Interviewer: What surface of the target does this binder cover?

Designer: It covers one face of a helix, a neighbouring loop and an aromatic patch on the adjacent strands. The target is a DUF2188 domain-containing protein from Pseudomonadota, and the binder is a nanobody. Every structure and binding outcome here is predicted rather than measured.

Interviewer: The target sequence is: MARAQYFVVHHQGQWKISFDGKHYGPYDTQKAAIKVAVETAHTSGKNGHDAQVLVQGTDSKFRTEWTYGNDPYPPKG

The starting nanobody is: QVQLVESGGGLVQVGGSLRLSCVVSGSTFNSYNMGWYRQAPGKRREMVADIKIMGDTEYAGSVKGRFTISRDNAKKTSYLQMNNVKPEDTGVYYCRLLTDGDYWGQGTQVTVSS

Folding the sequences together gives this model.
């Protein structure tokens, strides 16, 4: 089972999703980026990957936001 | 303003094919997931297919193997290729662009006749 990590980052003044060395976006808000990342990770998890979404905090450290198989889909608020 | 316009609907015979298009304006199209949904009279709107920003796809079980979703980021267009259509495919087909507020098209009618 391949691991798939979707990082929601603040990059060059904008919210983006980082995956496999590429940035996707930009998004107007962190919430918008998280929503897209969770939707994408959910499909990846259904396809057999160990999928999770991580979000960059104000300390620039990442926190796990959503993990396929551990958190509900669609996510609760 | 973000606008989604569906086209390509119409009358199609059982077993036939039809290609739906959804043209999106006013957004950064390639940053968002795209989907096709349908609604038959008296039923809830249901997911038919979606395509993620990285190209992964999902299909409703009832259309898997018969329908294909695709996207052309240069044309800001999503396509739904409908093959081997059945009477239960009749309904209004809506495209969806997932943003902070979710955007939907106006719908295009597909009617499958025998």
């Amino acid at each position: 089972m391949a691991r798939a990590q979707y990082f929601v980052v603040h990059h060059q003044g904008q919210w983006k999703i980082s995956f496999d060395g590429k940035h996707y976006g930009p998004y107007d808000t962190q919430k918008a980026a998280i929503k897209v990342a969770v939707e994408t990770a959910h499909t990846s998890g259904k396809n057999g990957h160990d999928a999770q979404v991580l979000v960059q905090g104000t300390d620039s450290k990442f926190r796990t936001e959503w993990t396929y198989g551990n958190d509900p889909y669609p996510p609760k608020g | 303003q973000v606008q989604l316009v569906e086209s390509g609907g119409g009358l199609v015979q059982v077993g036939g094919s039809l290609r739906l298009s959804c043209v999106v304006s006013g957004s950064t199209f390639n940053s968002y997931n795209m989907g096709w949904y349908r609604q038959a009279p008296g039923k809830r709107r249901e997911m038919v297919a979606d395509i993620k920003i990285m190209g992964d796809t999902e299909y409703a079980g009832s259309v898997k193997g018969r329908f294909t979703i695709s996207r052309d980021n240069a044309k800001k267009t999503s396509y739904l290729q409908m093959n081997n259509v059945k009477p239960e495919d009749t309904g209004v087909y809506y495209c969806r662009l997932l943003t902070d507020g979710d955007y939907w098209g106006q719908g295009t009618q597909v009617t499958v006749s025998s």

Numbering runs sequentially along each chain, with no antibody scheme. Substitutions are always in the binder, and each design is compared with the parent sequence, the best so far. Where does E58→D stand against it?

Designer: Level, by prediction. In CDR2, E58 hydrogen-bonds to target T43 and forms a salt bridge with target K46. The shorter aspartate keeps only the bridge, while the backbone of binder residues 99 and 100 gains hydrogen bonds to target K35. The parent sequence stays.

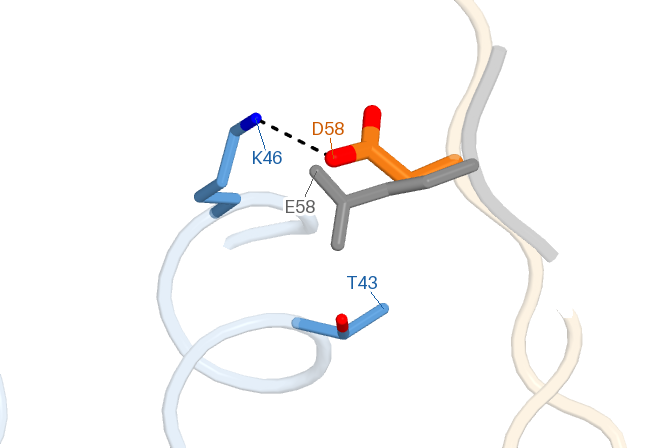
E58→D near target T43 and K46, with the old side chain gray, the new one orange and target residues blue. The close-ups each come from a single predicted structure, whose polar contacts are dashed; the text counts only contacts that most of the models share.

Interviewer: Does N33→P + E58→D raise binding?

Designer: No, it is predicted to lower it, and the binder has no reliable placement. E58→D alone is tolerated, so suspicion falls on CDR1, where proline cannot replace N33's hydrogen bond to target E39 and also constrains the backbone.

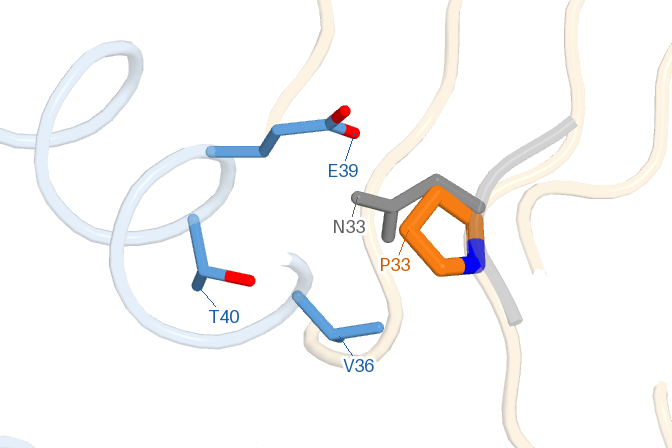
N33→P beside target V36, E39 and T40.

Interviewer: Is R96→K better, worse or the same?

Designer: About the same in the prediction. R96, at the base of CDR3, forms a salt bridge with target E39. Lysine keeps the charge but makes no lasting contact, which suggests that bridge is dispensable. Arginine stays.

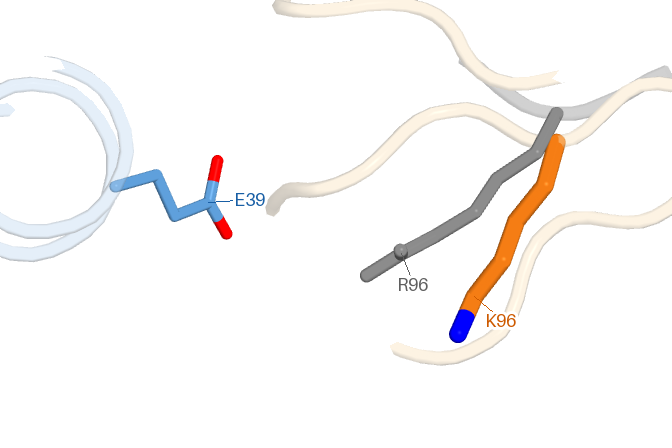
R96→K near target E39.

Interviewer: Does D100→N weaken binding?

Designer: No, predicted binding looks unaffected. D100 in CDR3 rests against target A32. The neutral asparagine only grazes target Y27 and A32, while binder T99 settles against target V36. The charge seems unnecessary, but removing it earns no place in the parent sequence.

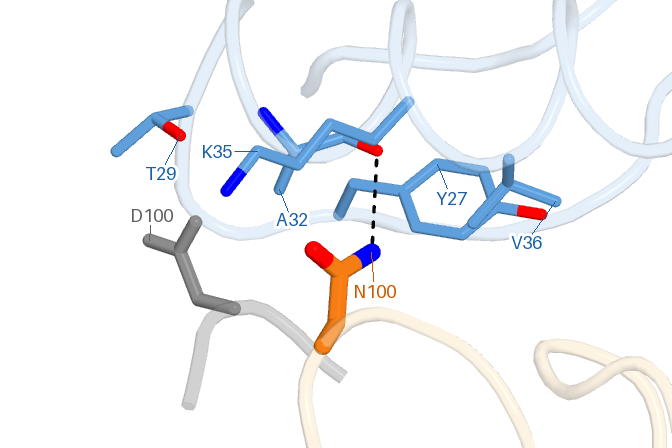
D100→N among target Y27, A32, K35 and V36.

Interviewer: Hypothetically, would M54→R + E58→S make the binder worse or better?

Designer: Worse, with no dependable pose predicted. M54 in CDR2 nestles against target Y6, F19 and Y24, a nonpolar patch that probably suits methionine better than charged arginine. Serine also gives up the salt bridge to target K46, so either change could be responsible.

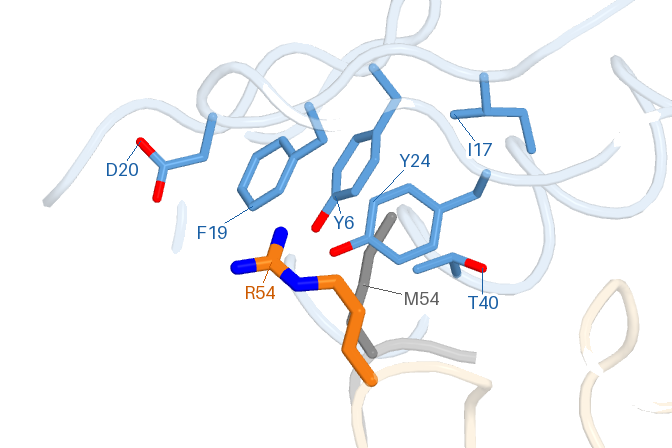
M54→R laid onto the earlier design's pose, near target Y6, F19 and Y24.

Interviewer: What does S31→W + Y32→R do to the interaction?

Designer: Nothing notable; it is predicted to hold. In CDR1, tryptophan trades S31's hydrogen bond to target G25 for contact with target Y24, keeping the backbone bond to target Y27. Arginine lies against Y27 as the tyrosine does and adds a hydrogen bond to the backbone of target P26. Binder L98 reaches target V36, but binder D100 comes close to the like-charged target D28. Gains and losses may cancel, and neither substitution is kept.

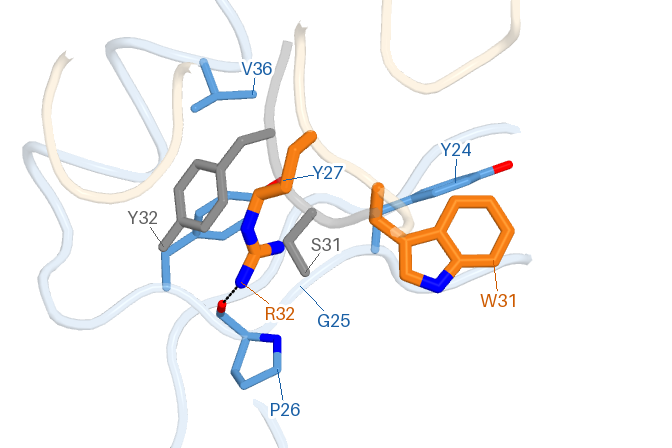
S31→W + Y32→R along target Y24, G25, P26 and Y27.

Interviewer: Where does T28→D stand relative to the parent sequence?

Designer: Level with it, as modelled. This CDR1 threonine only brushes target P26, and aspartate brushes target G25 and P26. The position seems too peripheral to matter much, so threonine stays.

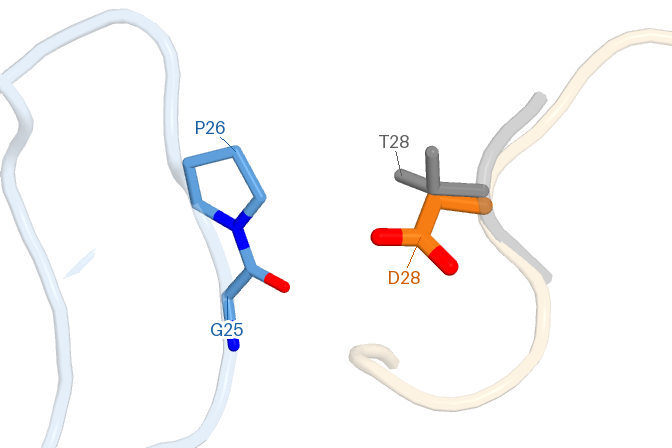
T28→D near target G25 and P26.

Interviewer: Does K52→R + D102→S raise binding?

Designer: It doesn't; predicted binding falls, and the pose becomes uncertain. K52 in CDR2 lies along target E39, T40 and T43, hydrogen-bonding to T43, and arginine's broader tip may fit poorly there. Serine also removes the salt bridge from D102 in CDR3 to target K35. The two effects cannot be separated.

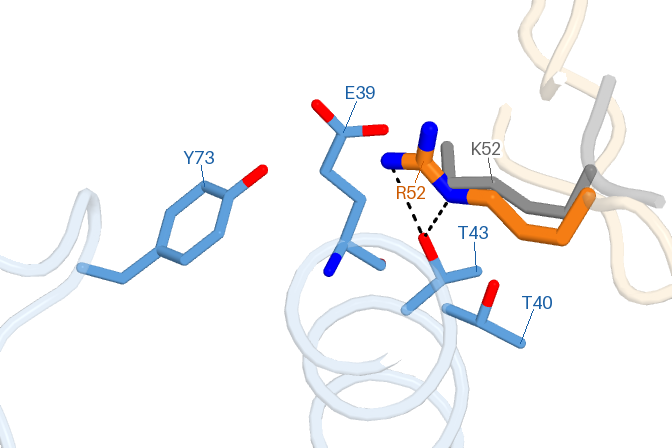
K52→R beside target E39, T40 and T43.

Interviewer: Is N33→G + D100→N better, worse or the same?

Designer: Worse in the prediction, with no settled binding position. Since D100→N alone is neutral, glycine is the likelier cause. It leaves no side chain to bond with target E39 and may make CDR1 more flexible.

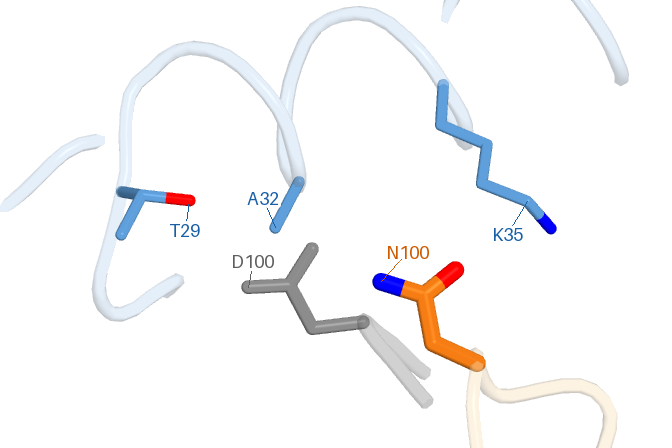
D100→N near target T29, A32 and K35.

Interviewer: Does N33→E + L98→I weaken binding?

Designer: Yes, it is predicted to, and no trustworthy pose emerges. Glutamate would put a negative charge beside target E39, where asparagine donates a hydrogen bond. In CDR3, L98 leans on target K35 and E39, and isoleucine's different branching could disturb that fit too.

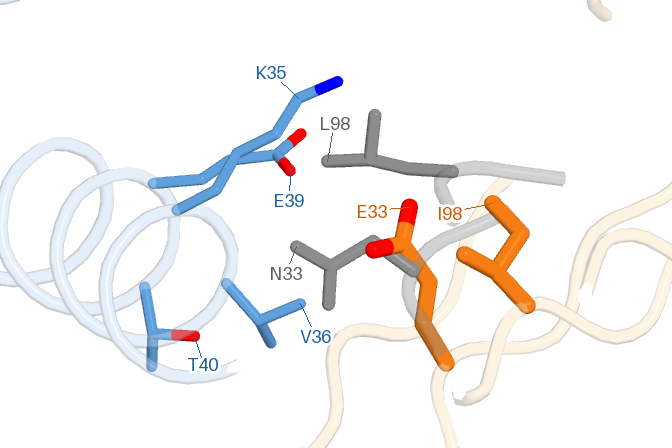
N33→E + L98→I facing target K35, V36, E39 and T40.

Interviewer: Would D100→M make the binder worse or better?

Designer: Neither, by prediction. Methionine rests against target A32 just as aspartate does, so a longer, nonpolar side chain apparently finds nothing extra. The parent sequence is unchanged.

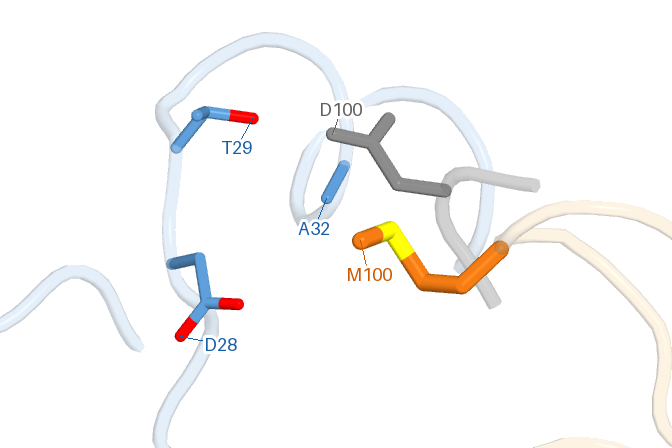
D100→M near target D28, T29 and A32.

Interviewer: What does K52→Y + M54→D do to the interaction?

Designer: It is expected to loosen it, and the binder cannot be placed with confidence. A rigid ring replaces the flexible lysine along target E39, T40 and T43, while a short acid replaces methionine at the aromatic patch. Burying that charge would be costly, though either substitution may contribute.

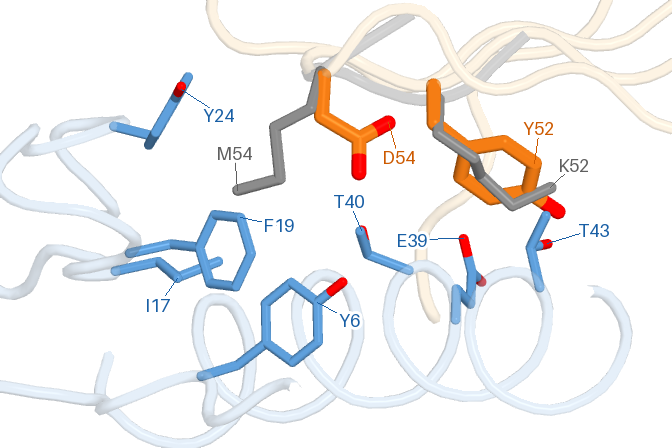
K52→Y + M54→D laid onto the earlier design's pose, near target Y6, F19, Y24, E39, T40 and T43.

Interviewer: Where does N33→W stand?

Designer: Behind the parent sequence in predicted binding, with no convincing pose. Here the loss belongs to position 33 alone. Asparagine sits close to the target helix, bonding to E39, and tryptophan is probably too large for that space.

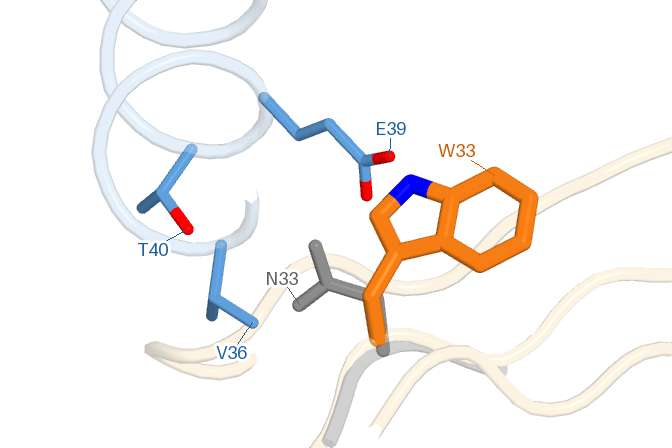
N33→W laid onto the earlier design's pose, against target V36, E39 and T40.

Interviewer: Does S31→D + D100→S raise binding?

Designer: It does, by a large predicted margin, and this becomes the parent sequence. D31 keeps the hydrogen bonds to target G25 and Y27, and now lies against target Y24 and G25. S100 leaves target A32 for target D28 and hydrogen-bonds to its backbone, an approach plausibly easier for a small, neutral side chain. Elsewhere, the backbone of binder T57 bonds to target N47 and binder L98 meets target V36, although binder N33 loses its bond to target E39. Neither substitution can take the credit alone.

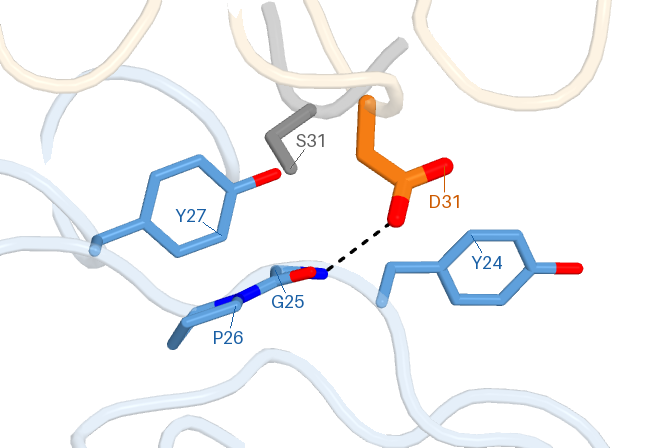
S31→D beside target Y24, G25, P26 and Y27.

Interviewer: Is D31→M + S100→G better, worse or the same?

Designer: Far worse in the prediction, so D31 and S100 stay. Methionine keeps the packing and the backbone bond to target Y27 but loses the hydrogen bond to target G25. Glycine lets go of target D28 and merely skims target A32. Binder N33 regains target E39, and binder R96 is no longer close to the like-charged target K35, yet these don't compensate. I infer that the polar contacts with the target's loop matter, at least together.

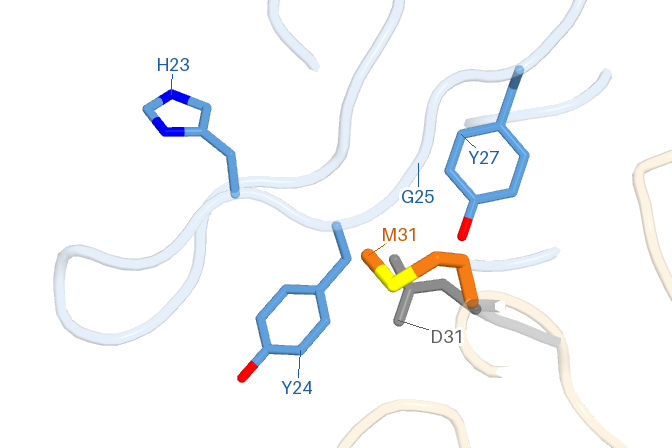
D31→M beside target Y24, G25 and Y27.

Interviewer: Does F29→N weaken binding?

Designer: No, it strengthens predicted binding and joins the parent sequence. F29 in CDR1 makes no persistent target contact, whereas asparagine hydrogen-bonds to the backbone of target G25. Binder N33 also recovers its bond to target E39. A small amide seems to suit the exposed backbone of this loop.

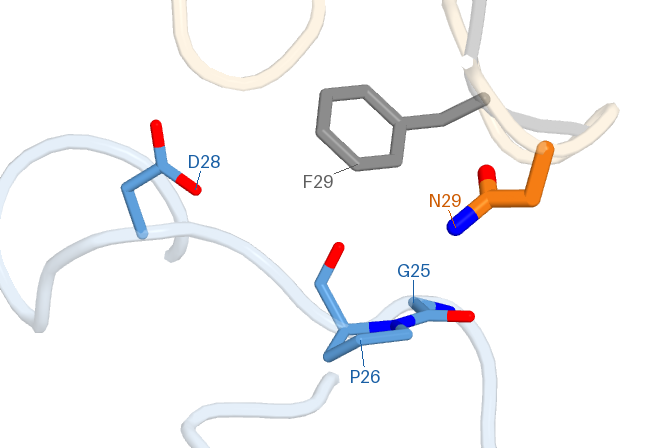
F29→N near target G25, P26 and D28.

Interviewer: Would M34→L + M54→D make the binder worse or better?

Designer: Much worse, as predicted, and without a reliable pose. M34 in CDR1 has no steady contact with the target, so any effect of leucine is presumably indirect. Aspartate again removes M54's nonpolar contact with target Y6, F19 and Y24. That is the likelier cause, though it is not isolated.

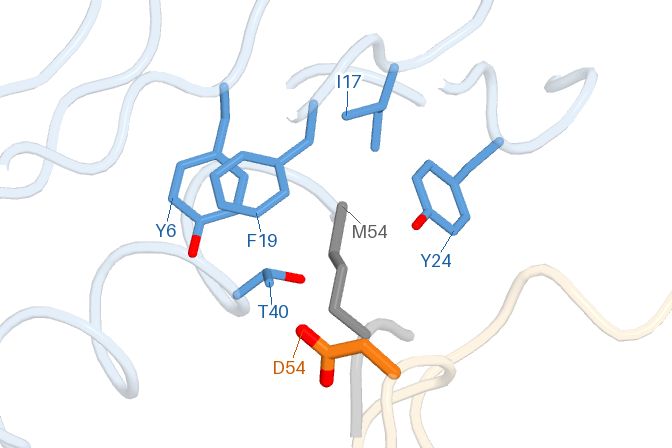
M54→D laid onto the earlier design's pose, near target Y6, F19 and Y24.

Interviewer: What does N33→G do to the interaction?

Designer: It loosens it greatly in the prediction, leaving the pose unresolved. In this parent sequence, N33 hydrogen-bonds to target E39, T40 and the backbone of V36, and glycine has no side chain to do so. With both tryptophan and glycine unfavorable on their own, the site appears to want asparagine's size and polarity.

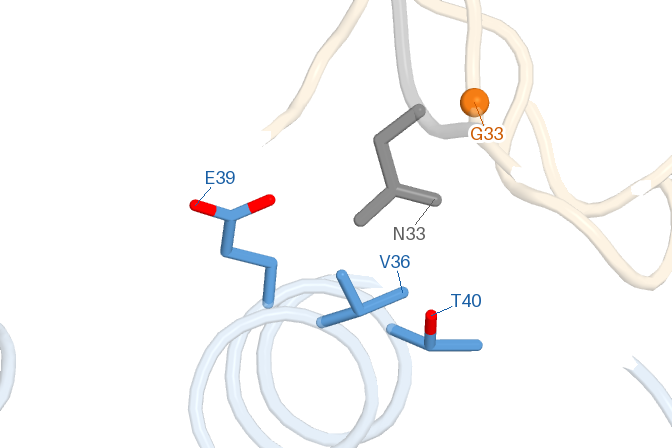
N33→G facing target V36, E39 and T40.

Interviewer: Where does K52→H + D102→Y stand?

Designer: Behind the parent sequence, by prediction. Histidine preserves lysine's contacts with target E39, T40 and T43, including the hydrogen bond. Tyrosine gives up the salt bridge to target K35 and hardly reaches target E39. The lost bridge is the visible difference, but histidine is also mostly uncharged, which could matter beside E39.

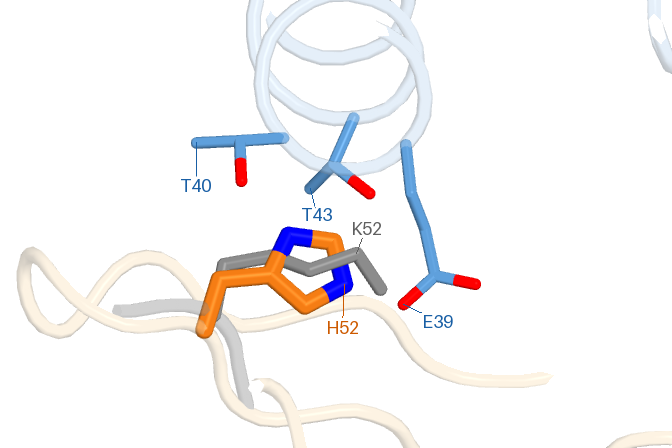
K52→H beside target E39, T40 and T43.

Interviewer: Which design comes out best overall?

Designer: The one carrying F29→N + S31→D + D100→S. It is predicted to bind far better than the start, with a confidently modelled interface.

Its sequence is: QVQLVESGGGLVQVGGSLRLSCVVSGSTNNDYNMGWYRQAPGKRREMVADIKIMGDTEYAGSVKGRFTISRDNAKKTSYLQMNNVKPEDTGVYYCRLLTSGDYWGQGTQVTVSS

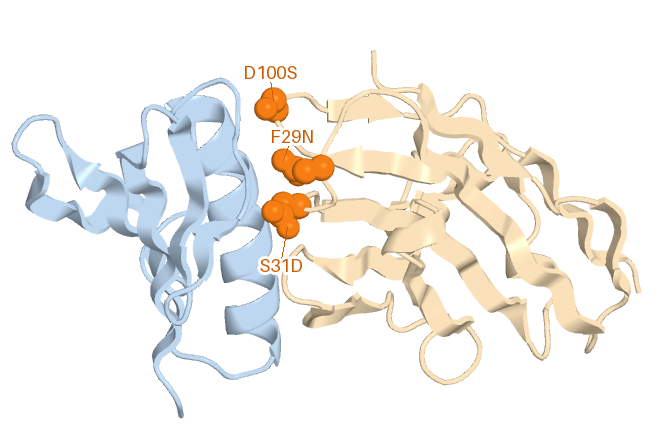
The final complex, with the target pale blue, the binder pale orange and the side chains that differ from the start as orange spheres.

Interviewer: So what does this target want from a binder?

Designer: Along the target's loop, the predictions favor small polar side chains that bond to backbone: binder N29 and D31 at target G25, and binder S100 at target D28, with the last two substitutions supported as a pair. Against the target helix, they favor asparagine at binder position 33, bonding to V36, E39 and T40, with binder K52 and L98 alongside. The aromatic patch appears to want nonpolar partners, supplied by binder I53 and M54. Acids at binder positions 58 and 102 complement target K46 and K35.

Binder positions 28 and 96 tolerate the substitutions tried. The predictions argue most directly against adding bulk or removing the side chain at binder position 33. They also discourage a charge at 54, replacing K52 and losing the acid at 102, though those warnings come only from paired substitutions.